# Refining a minibinder against a bacterial phosphocarrier protein

## The starting design

The starting design is a 69-residue minibinder with this sequence: SQAAADELVRRTREAAEALVAYADTPRFRRFLRSQVKRFVRKHSRENPLAAEQLKALQREMNRKLDAKQ

Its target is a bacterial phosphocarrier protein: MLEESIVIINKLGLHARAAGKLIETTTRFSCDITIEKDGRNVDGKSIMAMMMLAAGKGTEINIKANGEDEQDAINAIVELINNRFGEDE

A model of the two together, with the target as the first chain:
Amino acid sequence: MLEESIVIINKLGLHARAAGKLIETTTRFSCDITIEKDGRNVDGKSIMAMMMLAAGKGTEINIKANGEDEQDAINAIVELINNRFGEDE
Amino acid sequence: SQAAADELVRRTREAAEALVAYADTPRFRRFLRSQVKRFVRKHSRENPLAAEQLKALQREMNRKLDAKQ
């Protein structure tokens, strides 16, 4: 199992488009993915759960990946978040 | 508890409404239906007190998605 903490940096945070891109990314991997915010753990492959986190700009989340492709999953998710989910701001 | 179930339903509704407002393509609408179905099934099993309300929310969301066609 791998864990990585990261800060949401895009202006709109985990709104619908960003949540959609996150789930498109996480569902490519076979490992279990959990996102933690404020002590709450949610399914990292559920767009509903991602929306319910309400993670805005400046929010720290903890990404947990457990399985055969866990490192690849962490790398892909971190790259997506640090690229502002592909948003200009 | 019933209060926890009501809160889950309220937050689920907020998320679903935001995603429906964003659901501008047939592909995303199909994706969203599948995602909400999975979410409702899981949380209905884990939170039986919320099950009827979550299933009702799913039906309401599907009607709203149909109306976007």
């Amino acid at each position: 199992m791998l864990e990585e903490s990261i800060v949401i940096i895009n202006k709109l945070g985990l709104h619908a488009r960003a949540a959609g891109k996150l789930i498109e990314t996480t569902t490519r991997f076979s490992c279990d993915i959990t996102i933690e915010k404020d002590g709450r753990n949610v399914d990292g492959k559920s767009i509903m759960a991602m929306m319910m986190l309400a993670a805005g700009k400046g929010t720290e989340i903890n990404i947990k990946a457990n399985g055969e492709d866990e490192q690849d999953a962490i790398n892909a998710i971190v790259e997506l978040i640090n690229n502002r989910f592909g948003e200009d701001e | 508890s019933q209060a926890a179930a009501d809160e889950l339903v309220r937050r689920t509704r907020e998320a679903a409404e935001a995603l429906v407002a964003y659901a501008d393509t047939p592909r995303f609408r199909r994706f969203l239906r599948s995602q909400v179905k999975r979410f409702v099934r899981k949380h209905s099993r884990e939170n039986p007190l919320a099950a009827e309300q979550l299933k009702a929310l799913q039906r309401e969301m599907n009607r709203k998605l149909d109306a976007k066609q």

All structures and binding outcomes here are computed, and none has been measured.

Two binder helices lie against the target. From helix 1, Arg11 reaches target Met52, Ala15 meets target Met51, Leu19 sits among target Ala16, Ile47 and Met51, and Tyr22 rests on target Ala16. From helix 2, Phe28, Phe31 and Gln35 gather around target Ile47, while Val36 and Phe39 meet target Met48. Each mutant is made from the best design so far, called the working design, and compared with it.

## L19M

The binder is changed by L19M, and what follows is a large predicted loss of binding. Leu19 fits against target Ala16, Ile47 and Met51. Methionine is also hydrophobic, but longer and more flexible, so it may fill this space less snugly. The mutant cannot be placed reliably on the target, which leaves its contacts unknown.

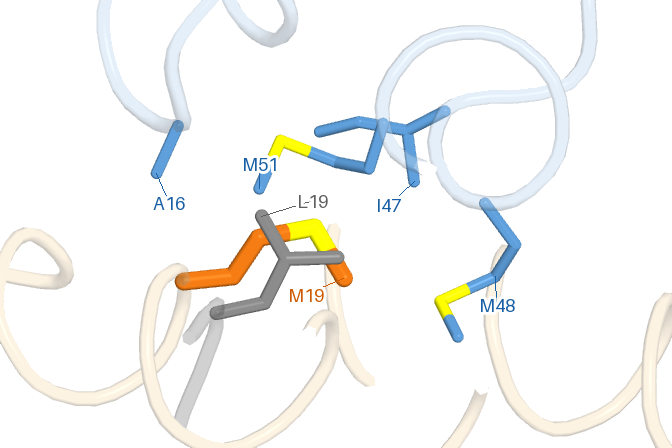
L19M is shown with the old side chain in gray, the new one in orange, and target Ala16, Ile47, Met48 and Met51 in blue. Each close-up shows one of several predicted models, with close polar atoms joined by dashes; the discussion ignores those that don't recur across predictions.

## L19V

With L19V in place, the target is predicted to be engaged less well than by the working design. Valine touches the same target residues as leucine, so the partners alone do not explain the loss. Its shorter side chain may meet them less closely.

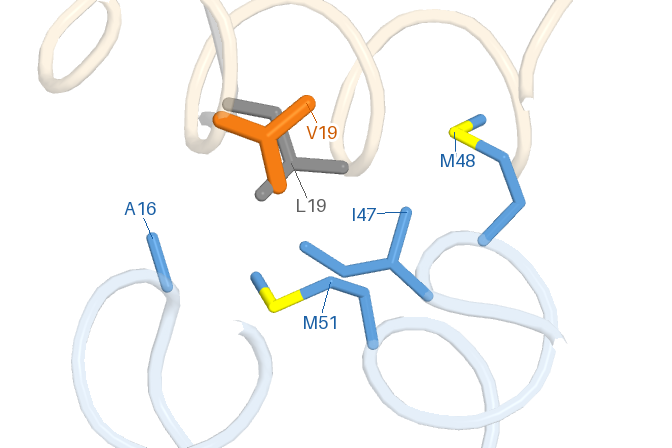
L19V is shown among target Ala16, Ile47, Met48 and Met51.

## A15F

As far as predicted binding goes, A15F is highly detrimental. Binder Ala15 puts just a methyl group against target Met51. No dependable binding arrangement emerges with phenylalanine, perhaps because helix 1 runs too close to the target here to admit a ring.

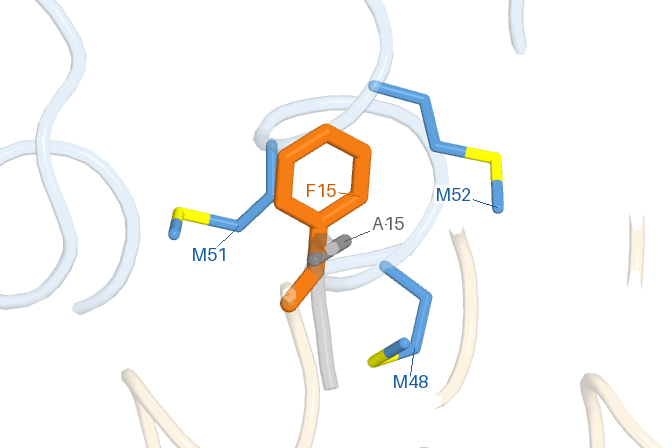
A15F is shown beside target Met48, Met51 and Met52.

## Q35Y

Q35Y makes predicted binding much weaker. Binder Gln35 lies against target Ile47 and hydrogen-bonds to its backbone. The mutant's placement is uncertain, but a rigid tyrosine ring would plausibly struggle to bring a polar group to the same spot.

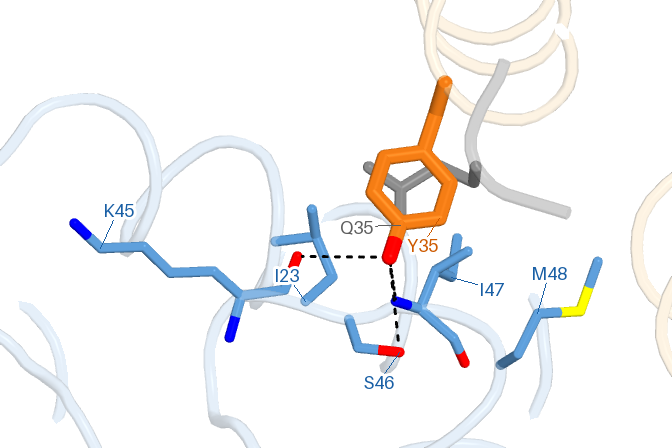
Q35Y is shown with target Ile23, Lys45, Ser46, Ile47 and Met48.

## L19W

Changing the binder by L19W brings a severe impairment in modelled binding. Leucine's fit against target Ala16, Ile47 and Met51 gives way to a complex too uncertain to interpret. Tryptophan's double ring is probably too bulky for the site.

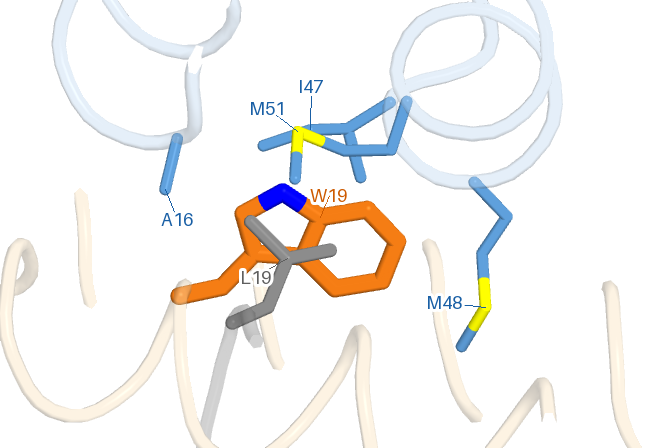
L19W is shown among target Ala16, Ile47, Met48 and Met51.

## Y22I

With Y22I in place, the target is predicted to be engaged far better than by the working design. Tyr22 on helix 1 meets only target Ala16, whereas isoleucine also reaches target Arg17. A compact, branched hydrocarbon seems to suit this stretch of target helix, where even arginine offers a nonpolar stem to lean on. Y22I joins the working design.

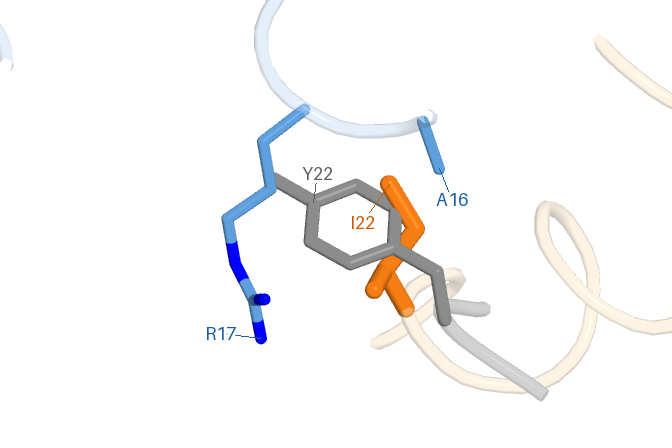
Y22I is shown against target Ala16 and Arg17.

## L19F

For computed binding, L19F is strongly detrimental. The ring keeps leucine's partners and adds target Ala19 and Met48, while binder Ala15 also comes against target Met48. Touching more of the target need not mean fitting it better, and the ring may be crowding the site.

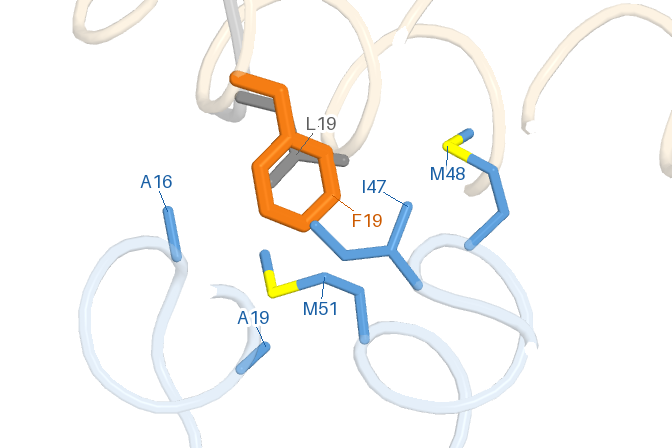
L19F is shown among target Ala16, Ala19, Ile47, Met48 and Met51.

## V36I

V36I makes predicted binding stronger. Val36 on helix 2 rests against target Met48, yet the larger isoleucine only grazes it, so the contacts do not account for the gain. Isoleucine is generally more at home in a helix than valine, which might help. The working design now carries Y22I/V36I.

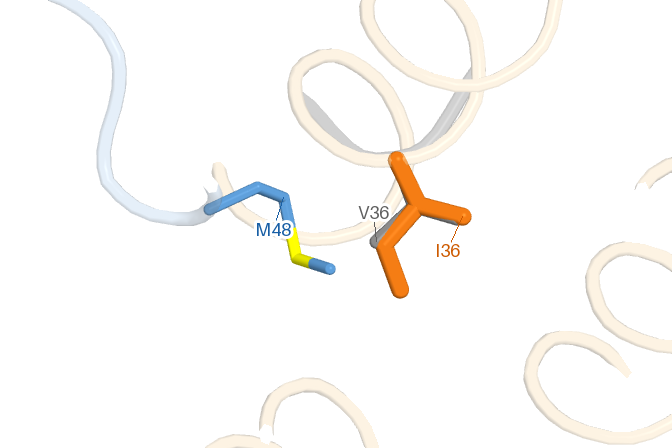
V36I is shown next to target Met48.

## A18W

The binder is changed by A18W, and predicted binding falls sharply. Ala18 on helix 1 only brushes target Ala16 and Met51, whereas tryptophan settles against that methionine. Binder Gln35 also gains a hydrogen bond to the backbone of target Lys45, and binder Arg38 forms a salt bridge with target Asp43. These additions leave the loss unexplained, though fitting so large a ring may carry a cost.

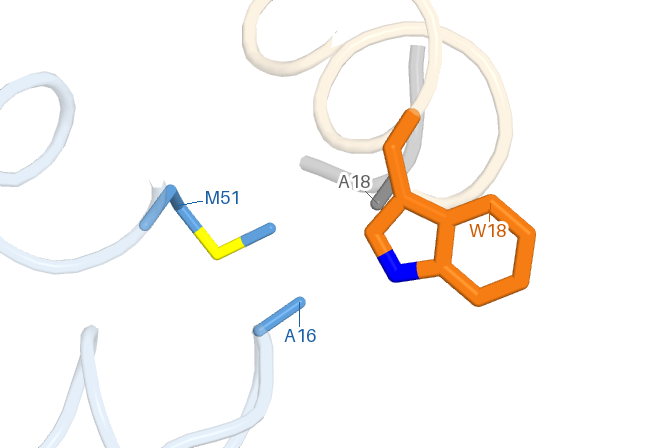
A18W is shown beside target Ala16 and Met51.

## I36F

With I36F in place, the binder is expected to hold the target less well than the working design does. Phenylalanine makes fuller contact with target Met48, binder Leu32 reaches target Ile47, and binder Arg38 pairs with target Asp43. The loss despite these contacts suggests that a medium-sized aliphatic side chain fits here better than a ring.

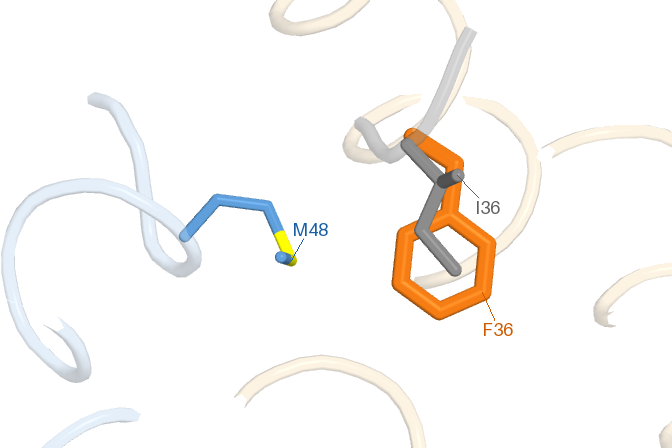
I36F is shown next to target Met48.

## L19I

As far as modelled binding goes, L19I is very harmful. Isoleucine retains target Ile47 and Met51 but loses target Ala16. Binder Phe31 also parts from target Ile47, although binder Gln35 gains a hydrogen bond to the backbone of target Lys45. Leucine and isoleucine are isomers, so the likely issue is where the side chain branches.

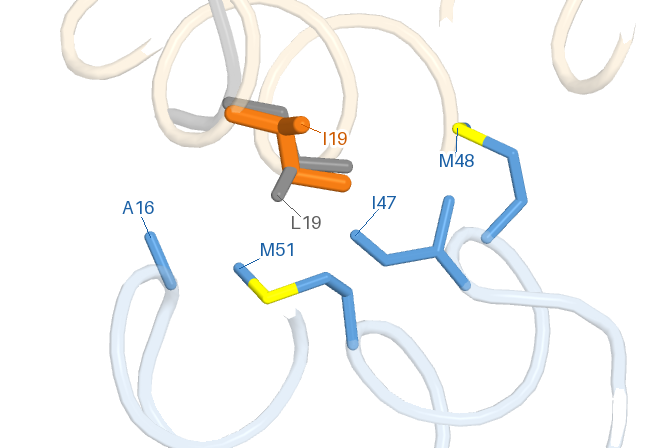
L19I is shown among target Ala16, Ile47, Met48 and Met51.

## R11E

R11E makes predicted binding weaker. Binder Arg11 sits near another positive charge, target Arg40, and glutamate removes that repulsion while still touching target Met52. However, arginine's hydrogen bond to the backbone of that methionine disappears. The bond appears to be worth more than relief from the neighboring charge.

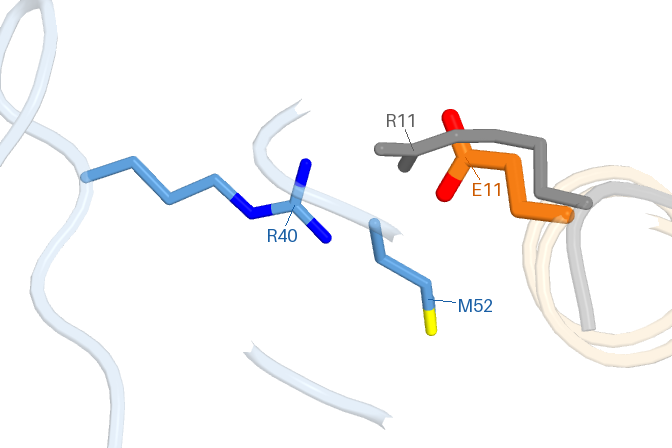
R11E is shown with target Arg40 and Met52.

## I22N

Changing the binder by I22N impairs computed binding. Asparagine stays against target Ala16 but loses target Arg17, which tyrosine also failed to contact. This supports the idea that position 22 benefits from a nonpolar side chain spanning both residues.

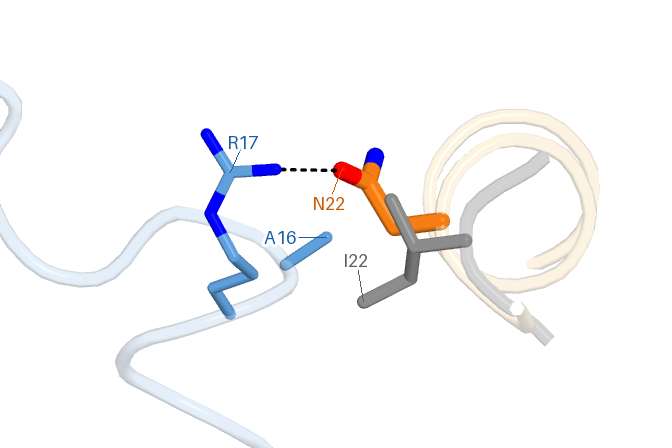
I22N is shown against target Ala16 and Arg17.

## Q35D

With Q35D in place, the target is predicted to be engaged better than by the working design. Glutamine interacts only with target Ile47. Aspartate nestles against target Ser46, Ile47 and Met48, hydrogen-bonding to the serine and to the backbone of the other two.

Here a target loop leads into a helix. Backbone NH groups in a helix's first turn lack their usual partners, and a short, negatively charged side chain probably serves to cap them. Binder Ile36 also closes in on target Met48. The working design becomes Y22I/Q35D/V36I.

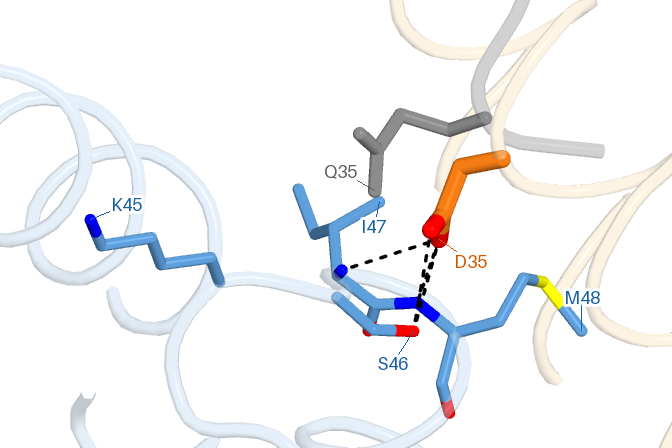
Q35D is shown with target Lys45, Ser46, Ile47 and Met48.

## L19F alongside Asp35 and Ile36

In this updated background, L19F is again highly detrimental to predicted binding. As before, the ring adds target Ala19 and Met48 to leucine's partners, and binder Ala15 picks up target Met48. The mutations in helix 2 apparently do not make the site more accommodating.

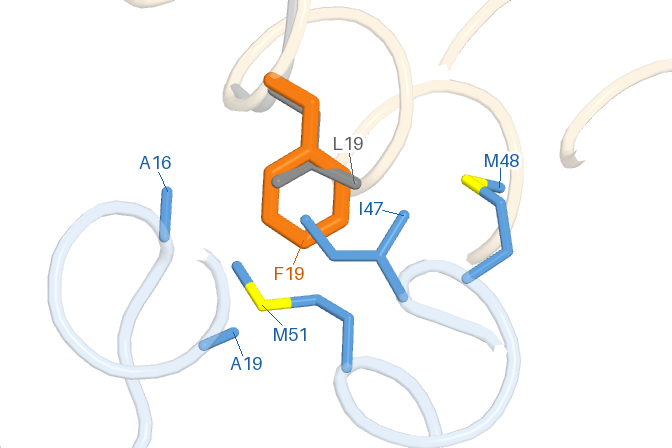
L19F is shown with target Ala16, Ala19, Ile47, Met48 and Met51.

## F39V

F39V weakens modelled binding. Phe39 on helix 2 spans target Met48 and Met52, while valine reaches only the former. Binder Thr12 now touches target Met52, and binder Ala15 and Leu19 touch target Met48, without making up the difference. Aromatic rings pair well with methionine, so losing that broad surface is a likely cause.

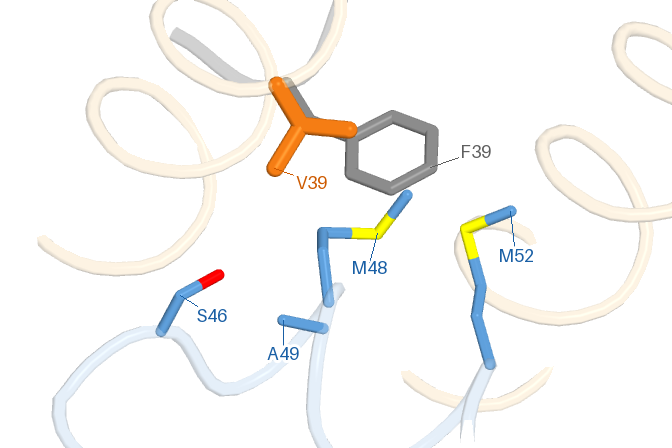
F39V is shown near target Ser46, Met48, Ala49 and Met52.

## L19Y

The binder is changed by L19Y, and the predicted result is poorer binding. Like phenylalanine, tyrosine adds target Ala19 and Met48 to leucine's contacts, but it also hydrogen-bonds to the backbone of target Ile47 and Met51. Binder Asp35 loses its packing against target Ile47. The new hydrogen bonds may partly offset an awkwardly fitting ring.

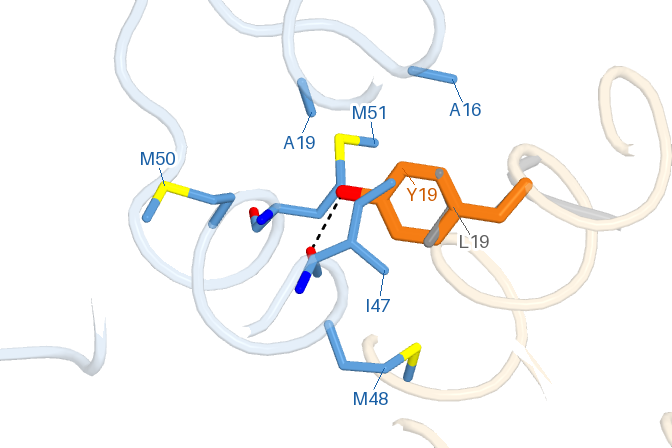
L19Y is shown among target Ala16, Ala19, Ile47, Met48, Met50 and Met51.

## D35W

With D35W in place, predicted engagement of the target falls below that of the working design. Tryptophan lies against target Ile47 and Met48 but makes none of aspartate's hydrogen bonds.

The binder also shifts. Its Ala18 meets target Ala16, and its Leu19 and Ile22 reach target Gly20, while its Arg11 lets go of target Met52 and its own Ala16 leaves target Met48. The polar contacts at position 35 thus seem to help hold the whole binder in register.

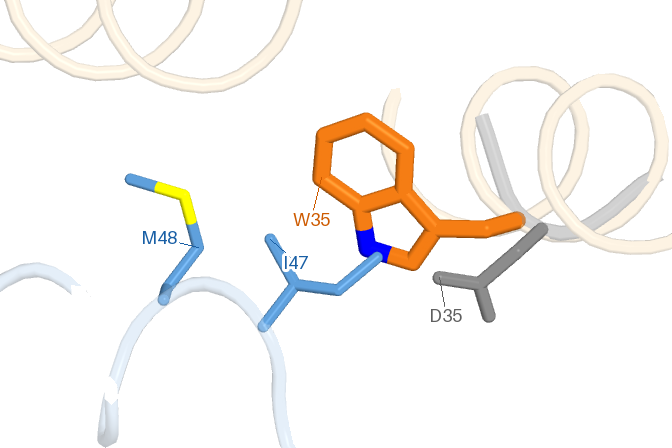
D35W is shown beside target Ile47 and Met48, with the old binder superimposed on the new pose.

## F28R

As far as predicted binding goes, F28R is roughly neutral. Phe28 on helix 2 touches target Ile47, whereas arginine forms a salt bridge with target Glu24, and binder Leu19 gains contact with target Met48. The lost and gained interactions appear to balance. The working design keeps Phe28.

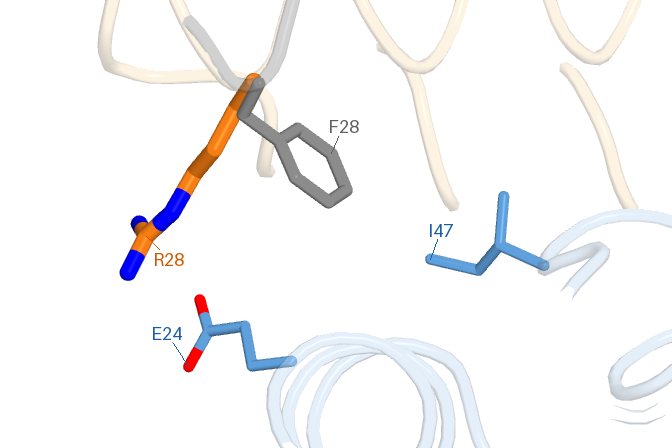
F28R is shown with target Glu24 and Ile47.

## The final design

The best design of the series carries Y22I/Q35D/V36I. It has a confidently modelled interface and is predicted to bind far better than the starting design.

Its sequence is: SQAAADELVRRTREAAEALVAIADTPRFRRFLRSDIKRFVRKHSRENPLAAEQLKALQREMNRKLDAKQ

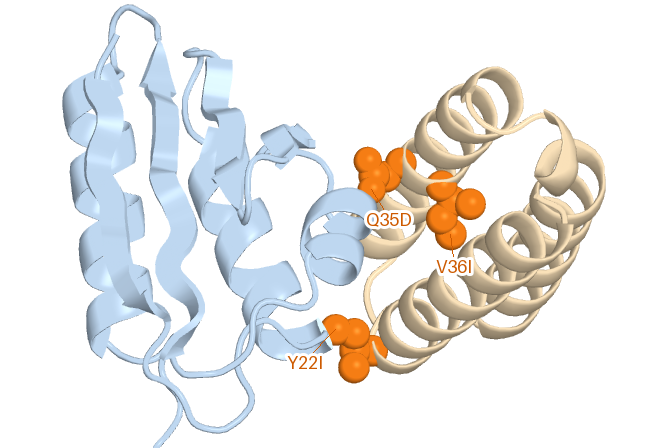
The whole final complex is shown with the target in pale blue, the binder in pale orange, and the side chains changed by Y22I/Q35D/V36I as orange spheres.

## What this target wants from a binder

The predictions favor a closely fitted nonpolar surface over target Ala16, Ile47, Met48, Met51 and Met52. On binder helix 1, that means a small residue at position 15, leucine at 19, and isoleucine at 22 to span target Ala16 and Arg17. On helix 2, they favor isoleucine at 36 and phenylalanine at 39, against the target's methionines. Binder Phe31 covers target Ile23 and Ile47 but is untested by mutation, while position 28 accepts either phenylalanine or a salt-bridging arginine.

The favored polar contacts grip the target's backbone. Binder Asp35 bonds to the start of the helix at target Ile47 and Met48, as well as to target Ser46, and binder Arg11 bonds to target Met52 despite a nearby positive charge.

The predictions argue against large rings at binder positions 15, 18, 35 and 36, tyrosine or asparagine at 22, glutamate at 11 and valine at 39. They also disfavor every tested replacement of binder Leu19, including those that touch more of the target.